How does a small protein grip a surface where positively charged arginines sit beside an exposed methionine, a tyrosine and several small polar groups? That is the problem posed by this site on a bacterial HTH tetR-type domain-containing protein, and the candidate is a minibinder of 73 residues. Every structure and every effect on binding described here is predicted in silico, not measured.

Target sequence: MRSLELLWGIRRRPSRGPRPGLTLDQIVQAAIELADGEGLSALSMQRVAAKLGFTTMSLYRYVPSKAELLDLMLDTAIGEPPLLDTVPGGWRAKLEASALADWALYHRHPWFLHVTPVRPVMGPKGMASYEAALRAVSGVGLTDREMLAAVHLVDCYTRGAGRLSVDRAEAEQETGVTDEQWWSERAYFWDKLFDPARYPTMARMMGSGAFDEHPFTEEMFLFGLERVLDGIEALVRSRSGLCDESRETSRPTAQARDETPDEAPRRDGAPACAQCGGAIDQPATGRPRAYCSRACQQRAYRARNASDRR

Starting binder: SLEEILESTDDPDFRALILRVMELDPSDPDYIDQAEKMANDFLKEYGEDDDEIDEKLAKAFNVVLELGEEAAS

Predicted complex (target, then binder):
């Protein structure tokens, strides 16, 4: 409750006794700098106050607890990249830029994924970023649920890859053991304990050098991101194909239905465009509207009445 | 309330702090400054890096801020 008010600019300044030279934004920035430079375990209200040259209780005039400060840090970090509206290109270019910006964010602020709650912080910068992401996939033929799923898929993949990359980098910094040292110490396992006859696929891949670098690199992130975006693009293209028929191939398309020979099941289930239908045929969109758009609906109607000269 | 906070802890030093704060007059223009000074002095003697005590102090100070704002309006 008070966390939301503070995020949205309500009660940012105490009514009595604000401190000259101290603002909420300064407190949040100092906290981010401390967490970036020394890690999340070093973040305390006392350390933030010392960094700013104020007393601990002075900070509590502005922010009611460390939990609220963490929420402000999260929302501030989310707002660092420009909104996707400013990224040129279509939905794919924008989602790619979003994932790259998030990847960069997770490495710039290693604490970010460690404090991110299961439920969203719901601050103004997070909400603006989310709105822009949904807008980026609008108007491309996806249903509302598919738009949500596409944005969620990219976000989940990026967070997962980012968390693994950040955790590995932090382990190196905290233990003093480099990634190279860690792998060299495991050479004993691979040379002495590992049985290639039992694990022939891994043994062959070791011989090819596939394990010479760990799988949490930026290059592996980009590989997976392209696979994710390719999958979304296939869906987007399948929705365009369903709609294109209604535009120019009124009834004659029915004459060219190769589905005539036998098949199947879909006729009735095609409550979707086209020819239309399936758990698909959309559903959510129109139960009685078995088409993806009014144009499709009108074309199907005209095709049914027009030339059926077979 | 400060009374609920006082009853939620067995720490005698923290309880003594809360009792001293409860003696302050919320309508005093210096009320919040006085409570703040007492809490800062307590933290200096208590030591660093105890999230539990920081949370307790934050809760108490939030009540002080509310009482002071109420008295000012």
């Amino acid at each position: 409750m008070r966390s939301l008010e503070l995020l949205w600019g309500i009660r940012r300044r105490p009514s009595r006794g604000p401190r000259p030279g101290l603002t909420l934004d300064q407190i949040v920035q100092a906290a981010i700098e401390l967490a970036d430079g020394e890690g999340l375990s070093a973040l305390s209200m006392q350390r933030v106050a010392a960094k700013l040259g104020f007393t601990t209780m002075s900070l509590y005039r502005y922010v009611p607890s460390k939990a609220e400060l963490l929420d402000l840090m999260l929302d501030t970090a989310i707002g660092e990249p420009p909104l996707l509206d400013t990224v040129p290109g279509g939905w794919r270019a924008k989602l790619e830029a979003s994932a790259l910006a998030d990847w960069a964010l997770y490495h710039r602020h290693p604490w970010f994924l460690h404090v991110t709650p299961v439920r969203p912080v719901m601050g103004p910068k997070g909400m603006a970023s989310y709105e822009a992401a949904l807008r980026a996939v609008s108007g491309v033929g996806l249903t509302d649920r598919e738009m949500l799923a596409a944005v969620h898929l990219v976000d989940c993949y990026t967070r997962g890859a980012g968390r693994l990359s950040v955790d590995r980098a932090e382990a190196e910094q905290e233990t003093g053991v480099t990634d190279e040292q860690w792998w060299s110490e495991r050479a004993y396992f691979w040379d002495k304990l590992f049985d290639p006859a039992r694990y022939p696929t891994m043994a062959r891949m070791m011989g090819s050098g596939a394990f010479d670098e760990h799988p949490f690199t930026e290059e592996m992130f980009l590989f997976g991101l392209e696979r994710v975006l390719d999958g979304i693009e296939a869906l987007v293209r399948s929705r365009s194909g369903l709609c294109d028929e209604s535009r120019e191939t009124s009834r004659p398309t029915a004459q060219a239905r190769d589905e005539t020979p036998d098949e199947a099941p879909r006729r009735d289930g095609a409550p979707a465009c086209a020819q239309c239908g399936g758990a698909i045929d959309q559903p959510a969109t129109g139960r009685p509207r078995a088409y993806c758009s009014r144009a499709c609906q009108q074309r199907a109607y005209r095709a049914r009445n027009a030339s059926d000269r077979r | 309330s400060l009374e609920e906070i006082l009853e939620s802890t067995d720490d005698p030093d923290f309880r003594a702090l809360i009792l001293r704060v409860m003696e302050l007059d919320p309508s005093d223009p210096d009320y919040i400054d006085q409570a703040e000074k007492m809490a800062n002095d307590f933290l200096k003697e208590y030591g660093e890096d105890d999230d539990e005590i920081d949370e307790k102090l934050a809760k108490a100070f939030n009540v002080v801020l509310e009482l002071g704002e109420e008295a000012a309006s």

The binder meets the site mainly through helices 3 and 4. All replacements are in the binder, and each trial is made on and compared with the running best, initially the starting design.

## Trial 1: position 32

What does p.Ile32Val do in helix 3? It is predicted to be neutral and is not kept. Isoleucine rests against target Arg16, whereas the shorter valine only grazes target Arg61, suggesting some slack at this position.

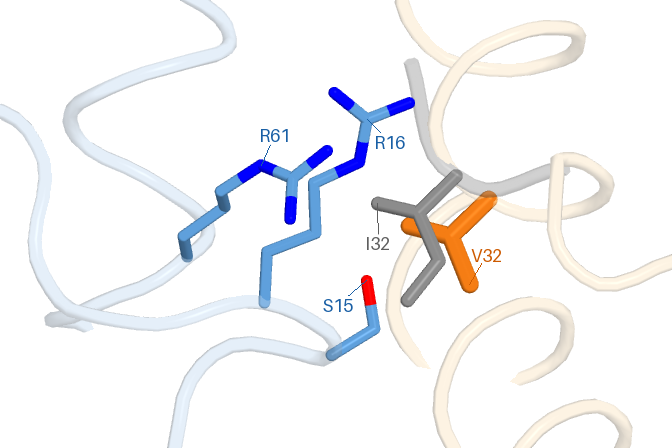
The p.Ile32Val replacement, with the old side chain gray, the new one orange, and target Ser15, Arg16 and Arg61 blue. Only one of the repeated predictions is pictured each time, with dashes for its possible hydrogen bonds; some don't hold up in repeat predictions, and the text doesn't count them.

## Trial 2: positions 48 and 58

How does p.Glu48Leu/p.Ala58Tyr fare? It underperforms badly in silico. Originally, loop residue Glu48 brushes target Gln46, and Ala58 in helix 4 lies against target Tyr60. The variant cannot be placed reliably on the target. Tyrosine may crowd the space that alanine occupies, but the two replacements cannot be judged separately.

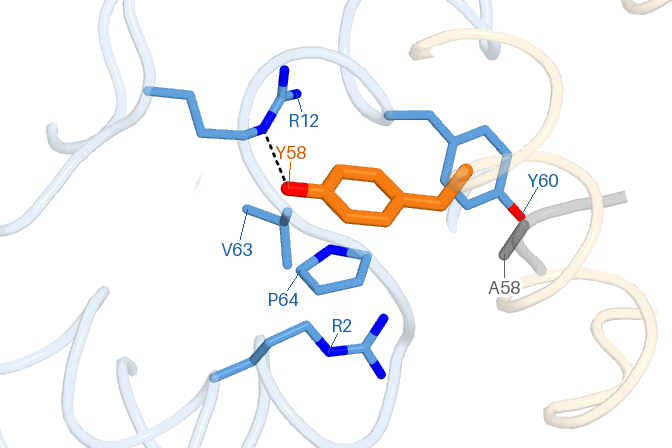
The p.Ala58Tyr replacement, with target residues including Tyr60, Val63 and Pro64.

## Trial 3: positions 33 and 36

What happens when p.Asp33Phe/p.Glu36Met makes helix 3 more hydrophobic? The pair is predicted to be strongly deleterious. Both acids form salt bridges with target Arg19 and Arg61, and Glu36 also hydrogen-bonds to target Thr55 and Ser58. Neither new side chain offers a negative charge, which probably explains why no dependable binding arrangement emerges.

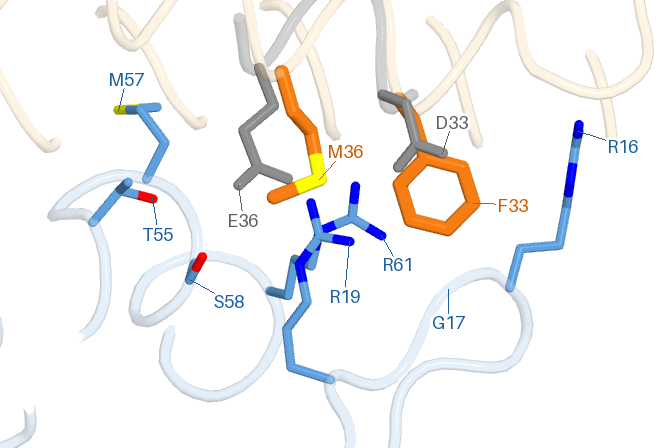
The p.Asp33Phe/p.Glu36Met variant laid onto the earlier design's pose, near target Arg19, Met57 and Arg61.

## Trial 4: positions 29 and 62

What comes of p.Pro29Ser/p.Asn62Tyr? The variant greatly underperforms in silico. In the running best, the loop backbone at Pro29 hydrogen-bonds to target Arg16, while Asn62 in helix 4 touches target Pro64 and bonds to its backbone. The variant's placement is uncertain, so its contacts cannot show which replacement matters.

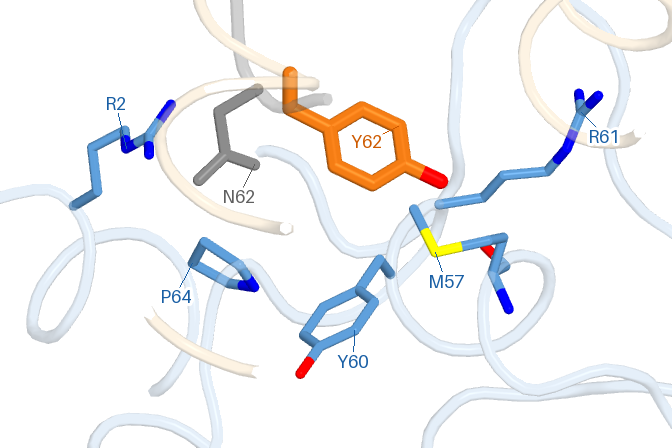
The p.Asn62Tyr replacement laid onto the earlier design's pose, with target Arg2, Tyr60 and Pro64.

## Trial 5: position 36

What does p.Glu36Pro do on its own? It is predicted to be highly deleterious. No convincing complex forms in the model. Proline removes the carboxylate that pairs with target Arg19 and Arg61, and it lacks the backbone hydrogen that helices rely on, so lost charge and a distorted helix 3 are both plausible causes.

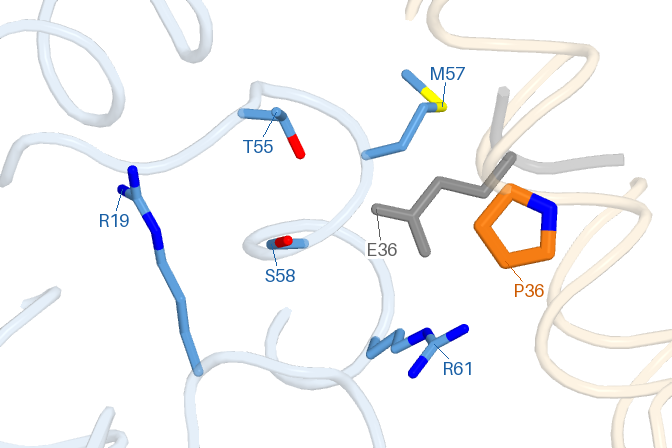
The p.Glu36Pro replacement, with target Arg19, Thr55, Met57, Ser58 and Arg61.

## Trial 6: positions 48 and 68

How does p.Glu48Leu/p.Gly68Gln compare? In silico, it underperforms by a wide margin. Glu48 has only a glancing contact with target Gln46, while Gly68 in helix 4 bonds to target Arg16 through its backbone. The variant has no well-defined position on the target. Glutamine might obstruct that arginine's approach, although the leucine could also be responsible.

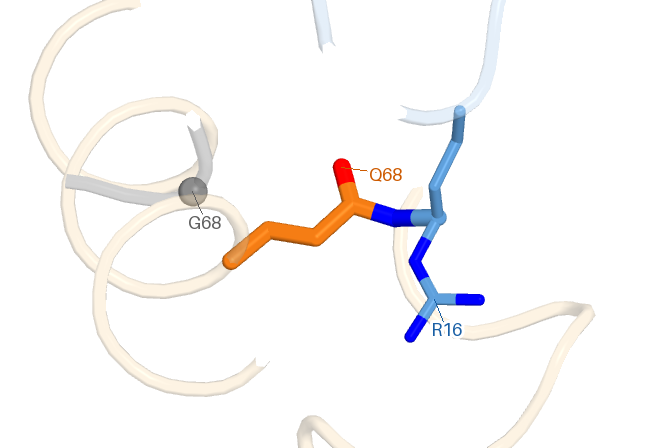
The p.Gly68Gln replacement, with target Arg16.

## Trial 7: positions 32 and 69

What is the effect of p.Ile32Pro/p.Glu69Lys? The prediction is strongly deleterious. Ile32 normally leans on target Arg16, and Glu69 in helix 4 hydrogen-bonds to target Ser15, but the variant yields no trustworthy complex. Proline may disturb helix 3, and lysine may be repelled by this arginine-rich surface.

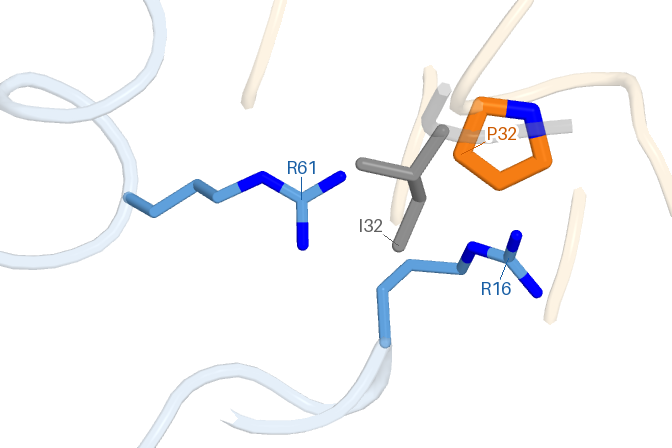
The p.Ile32Pro replacement, with target Arg16 and Arg61.

## Trial 8: position 32

What follows when p.Ile32Glu adds an acid to helix 3? The variant underperforms in silico. Glu32 trades packing against target Arg16 for a salt bridge with target Arg61. Hydrogen bonds appear to target Ser58 and Tyr60, while those from binder Gly68 and Glu69 to target Arg16 and Ser15 disappear. With two acidic partners already, target Arg61 may gain little from another.

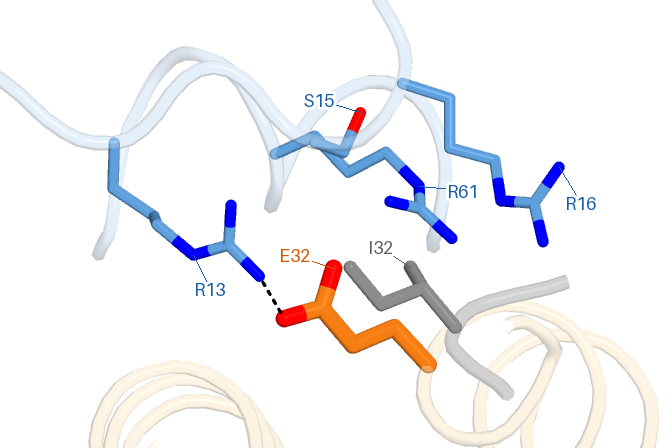
The p.Ile32Glu replacement, with target Arg13, Ser15, Arg16 and Arg61.

## Trial 9: position 54

What follows when p.Asp54Glu lengthens an acid in helix 4? It is predicted to be beneficial, and the variant becomes the running best. Aspartate hydrogen-bonds to target Gln46. Glutamate keeps that bond and also reaches target Tyr60, both bonding to it and resting against it. The extra methylene probably supplies useful reach without changing the charge. Elsewhere, binder Leu43 now touches target Gln46, and the backbone of binder Pro26 bonds to target Arg16.

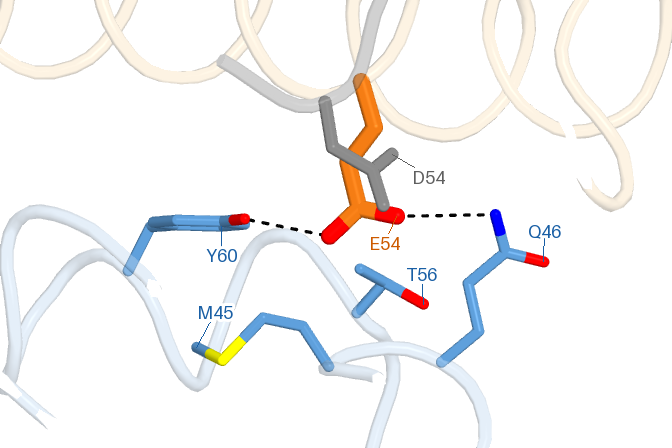
The p.Asp54Glu replacement, with target Met45, Gln46, Thr56 and Tyr60.

## Trial 10: positions 48 and 58

With Glu54 in place, how does p.Glu48Asn/p.Ala58Phe fare? It underperforms severely in silico. Asn48 turns a faint contact with target Gln46 into a hydrogen bond, and Phe58 extends beyond target Tyr60 to Met57, Arg61 and Pro64. However, binder Pro26 and Asp28 lose their backbone bonds to target Arg16, and Asp33 loses its bridge to target Arg19. The ring may gain its local contacts by shifting the binder.

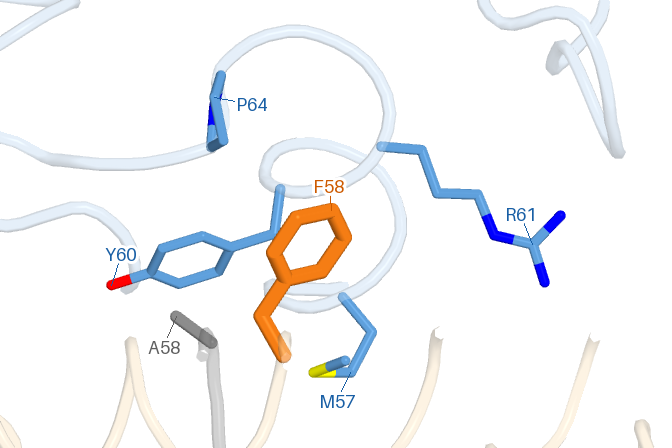
The p.Ala58Phe replacement, with target Met57, Tyr60, Arg61 and Pro64.

## Trial 11: positions 39 and 62

What does p.Ala39Leu/p.Asn62Phe do? The pair is predicted to be neutral, so the running best stands. Leu39 in helix 3 meets target Met57, as alanine does. Phe62 gives up asparagine's contacts with target Pro64 and lies against target Arg2. Links to target Arg19, Thr55 and Gln46 are also lost, perhaps offset by the new packing.

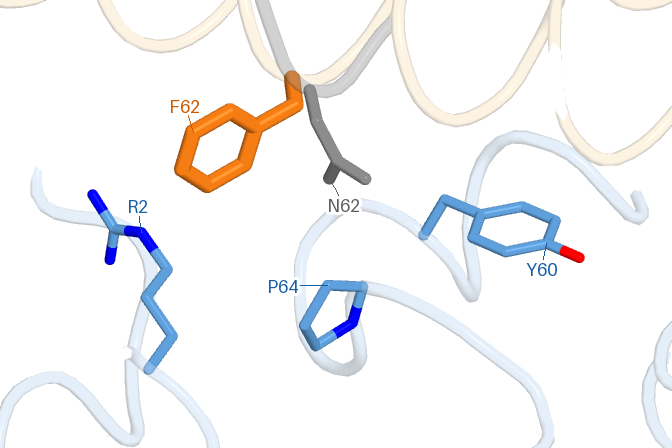
The p.Asn62Phe replacement, with target Arg2, Tyr60 and Pro64.

## Trial 12: positions 32 and 62

What comes of p.Ile32Glu/p.Asn62Val? This combination is predicted to be highly deleterious. Glu32 again leaves target Arg16 for Arg61, which now loses its bridge to binder Asp33, so the acids may compete. Val62 cannot reproduce asparagine's bond to target Pro64 and finds no lasting partner. New contacts from binder Glu55 apparently fail to compensate.

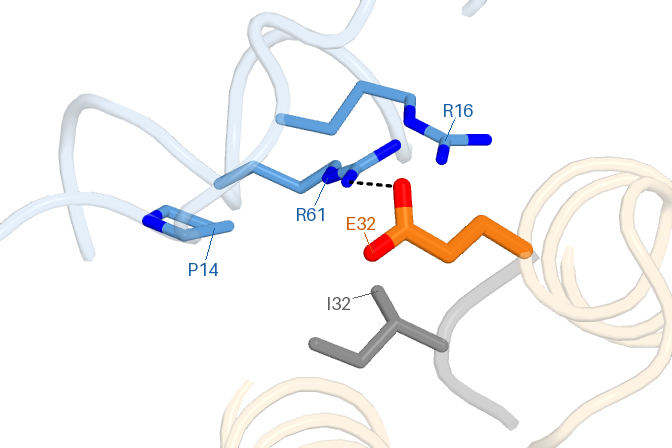
The p.Ile32Glu replacement, with target Pro14, Arg16 and Arg61.

## Trial 13: positions 39 and 58

How does p.Ala39Met/p.Ala58Gly compare? It outperforms the running best in silico, and both replacements are carried forward. Met39 keeps the contact with target Met57 using a longer, flexible hydrophobic chain. Gly58 only skims target Met57 and Tyr60, where alanine presses on the tyrosine. Binder Glu54 now bonds to the backbone of target Met45 and Gln46 instead of the Gln46 side chain. More bulk on helix 3 and less on helix 4 may improve the fit, though neither replacement is tested alone.

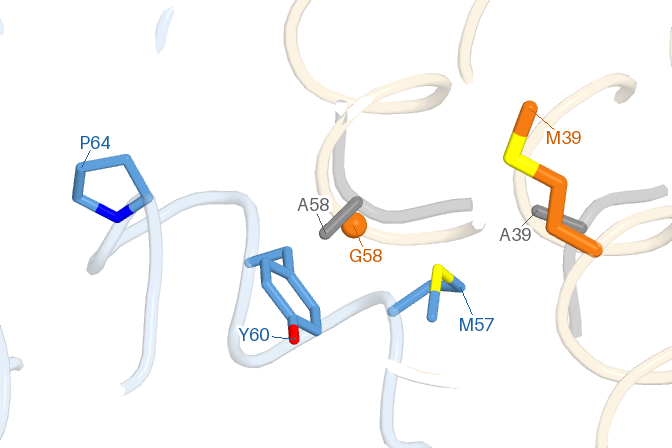
The p.Ala39Met/p.Ala58Gly pair, with target Met57, Tyr60 and Pro64.

## Trial 14: position 43

What is the effect of p.Leu43Arg in helix 3? It is predicted to be strongly deleterious. Leucine sits against target Gln46 and Thr56, while arginine retains only the threonine contact. Nearby, binder Asn40 loses its hydrogen bonds to target Thr55 and Met57, and Glu36 its bond to target Ser58. A long, positively charged side chain seems to unsettle this polar network.

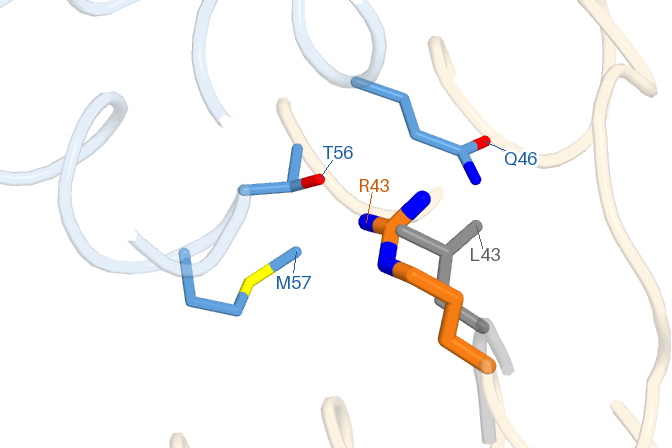
The p.Leu43Arg replacement, with target Gln46, Thr56 and Met57.

## Trial 15: positions 32 and 58

How does p.Ile32Leu/p.Gly58Ile fare? In silico, it greatly underperforms. Leu32 preserves the contact with target Arg16 and adds a backbone bond to target Arg61. Ile58 meets target Tyr60 more fully than glycine, but binder Asn40 and Gly47 lose their bonds to target Thr55 and Gln46. Crowding at position 58 would fit the tyrosine and phenylalanine results, although each of these trials includes a second replacement.

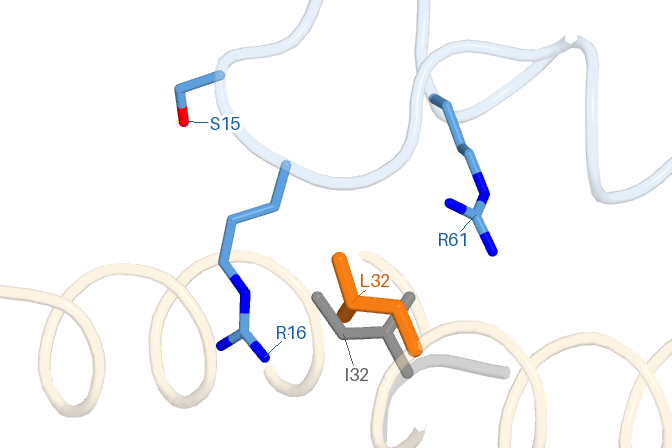
The p.Ile32Leu replacement, with target Ser15, Arg16 and Arg61.

## Trial 16: positions 32 and 40

What does p.Ile32Val/p.Asn40Asp do to helix 3's showing? The pair is predicted to be deleterious. Val32 still touches target Arg16, and Asp40 keeps asparagine's contacts with target Thr55 and Met57 while adding a bond to the backbone of target Thr56. Binder Glu36 loses its bond to target Ser58, but the contacts do not clearly explain the result.

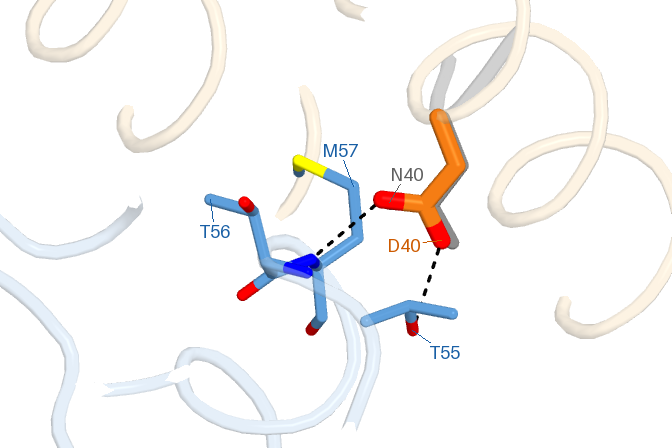
The p.Asn40Asp replacement, with target Thr55, Thr56 and Met57.

## Trial 17: positions 32 and 68

What happens with p.Ile32Glu/p.Gly68Ala? The prediction is neutral, and the pair is not adopted. Glu32 exchanges contact with target Arg16 for a bridge to target Arg61. Ala68 lacks glycine's bond to target Arg16, and binder Glu69 lets go of target Ser15. Similar changes accompany a deleterious prediction in trial 8, so their cost may depend on the rest of the binder.

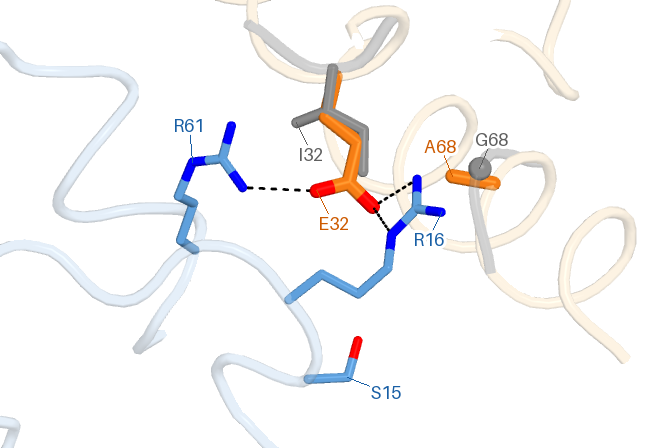
The p.Ile32Glu/p.Gly68Ala pair, with target Ser15, Arg16 and Arg61.

## The overall best

Which design comes out ahead? It carries p.Ala39Met/p.Asp54Glu/p.Ala58Gly and far outperforms the starting design in silico, with a confidently predicted interface.

Final binder: SLEEILESTDDPDFRALILRVMELDPSDPDYIDQAEKMMNDFLKEYGEDDDEIEEKLGKAFNVVLELGEEAAS

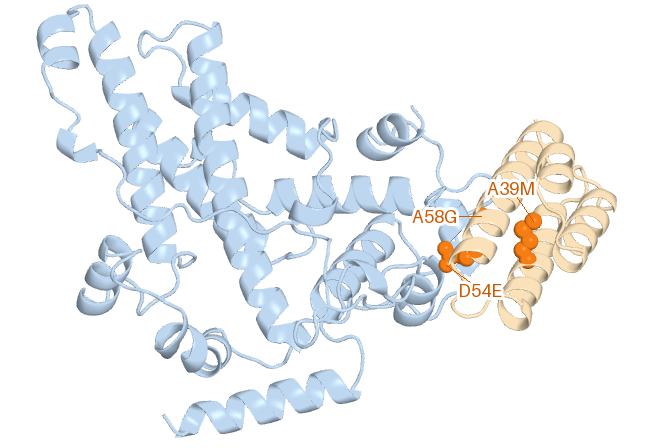
The whole final complex, with the target pale blue, the binder pale orange and the side chains that differ from the start as orange spheres.

## What does this target want from a binder?

The predictions favor acids at binder positions 33 and 36, facing target Arg19 and Arg61, and a hydrophobic group of Met39, Leu57 and Phe61 around target Met57. They also favor keeping Asn40 for hydrogen bonds to target Thr55 and Met57, and Leu43 against target Gln46 and Thr56. Glutamate at position 54, reaching target Tyr60, is the one replacement predicted to be beneficial on its own. Position 58 appears to suit a very small residue, though that evidence comes from paired replacements.

At the edges, binder Pro29, Ile32 and Gly68 engage target Arg16, and Asn62 meets target Pro64, with some variation tolerated at positions 32, 62 and 68. The predictions argue against proline in helix 3, removing both central acids, arginine at position 43 and bulk at position 58. They favor judging the interface as a whole, since a new salt bridge or broader packing can come with lost contacts elsewhere.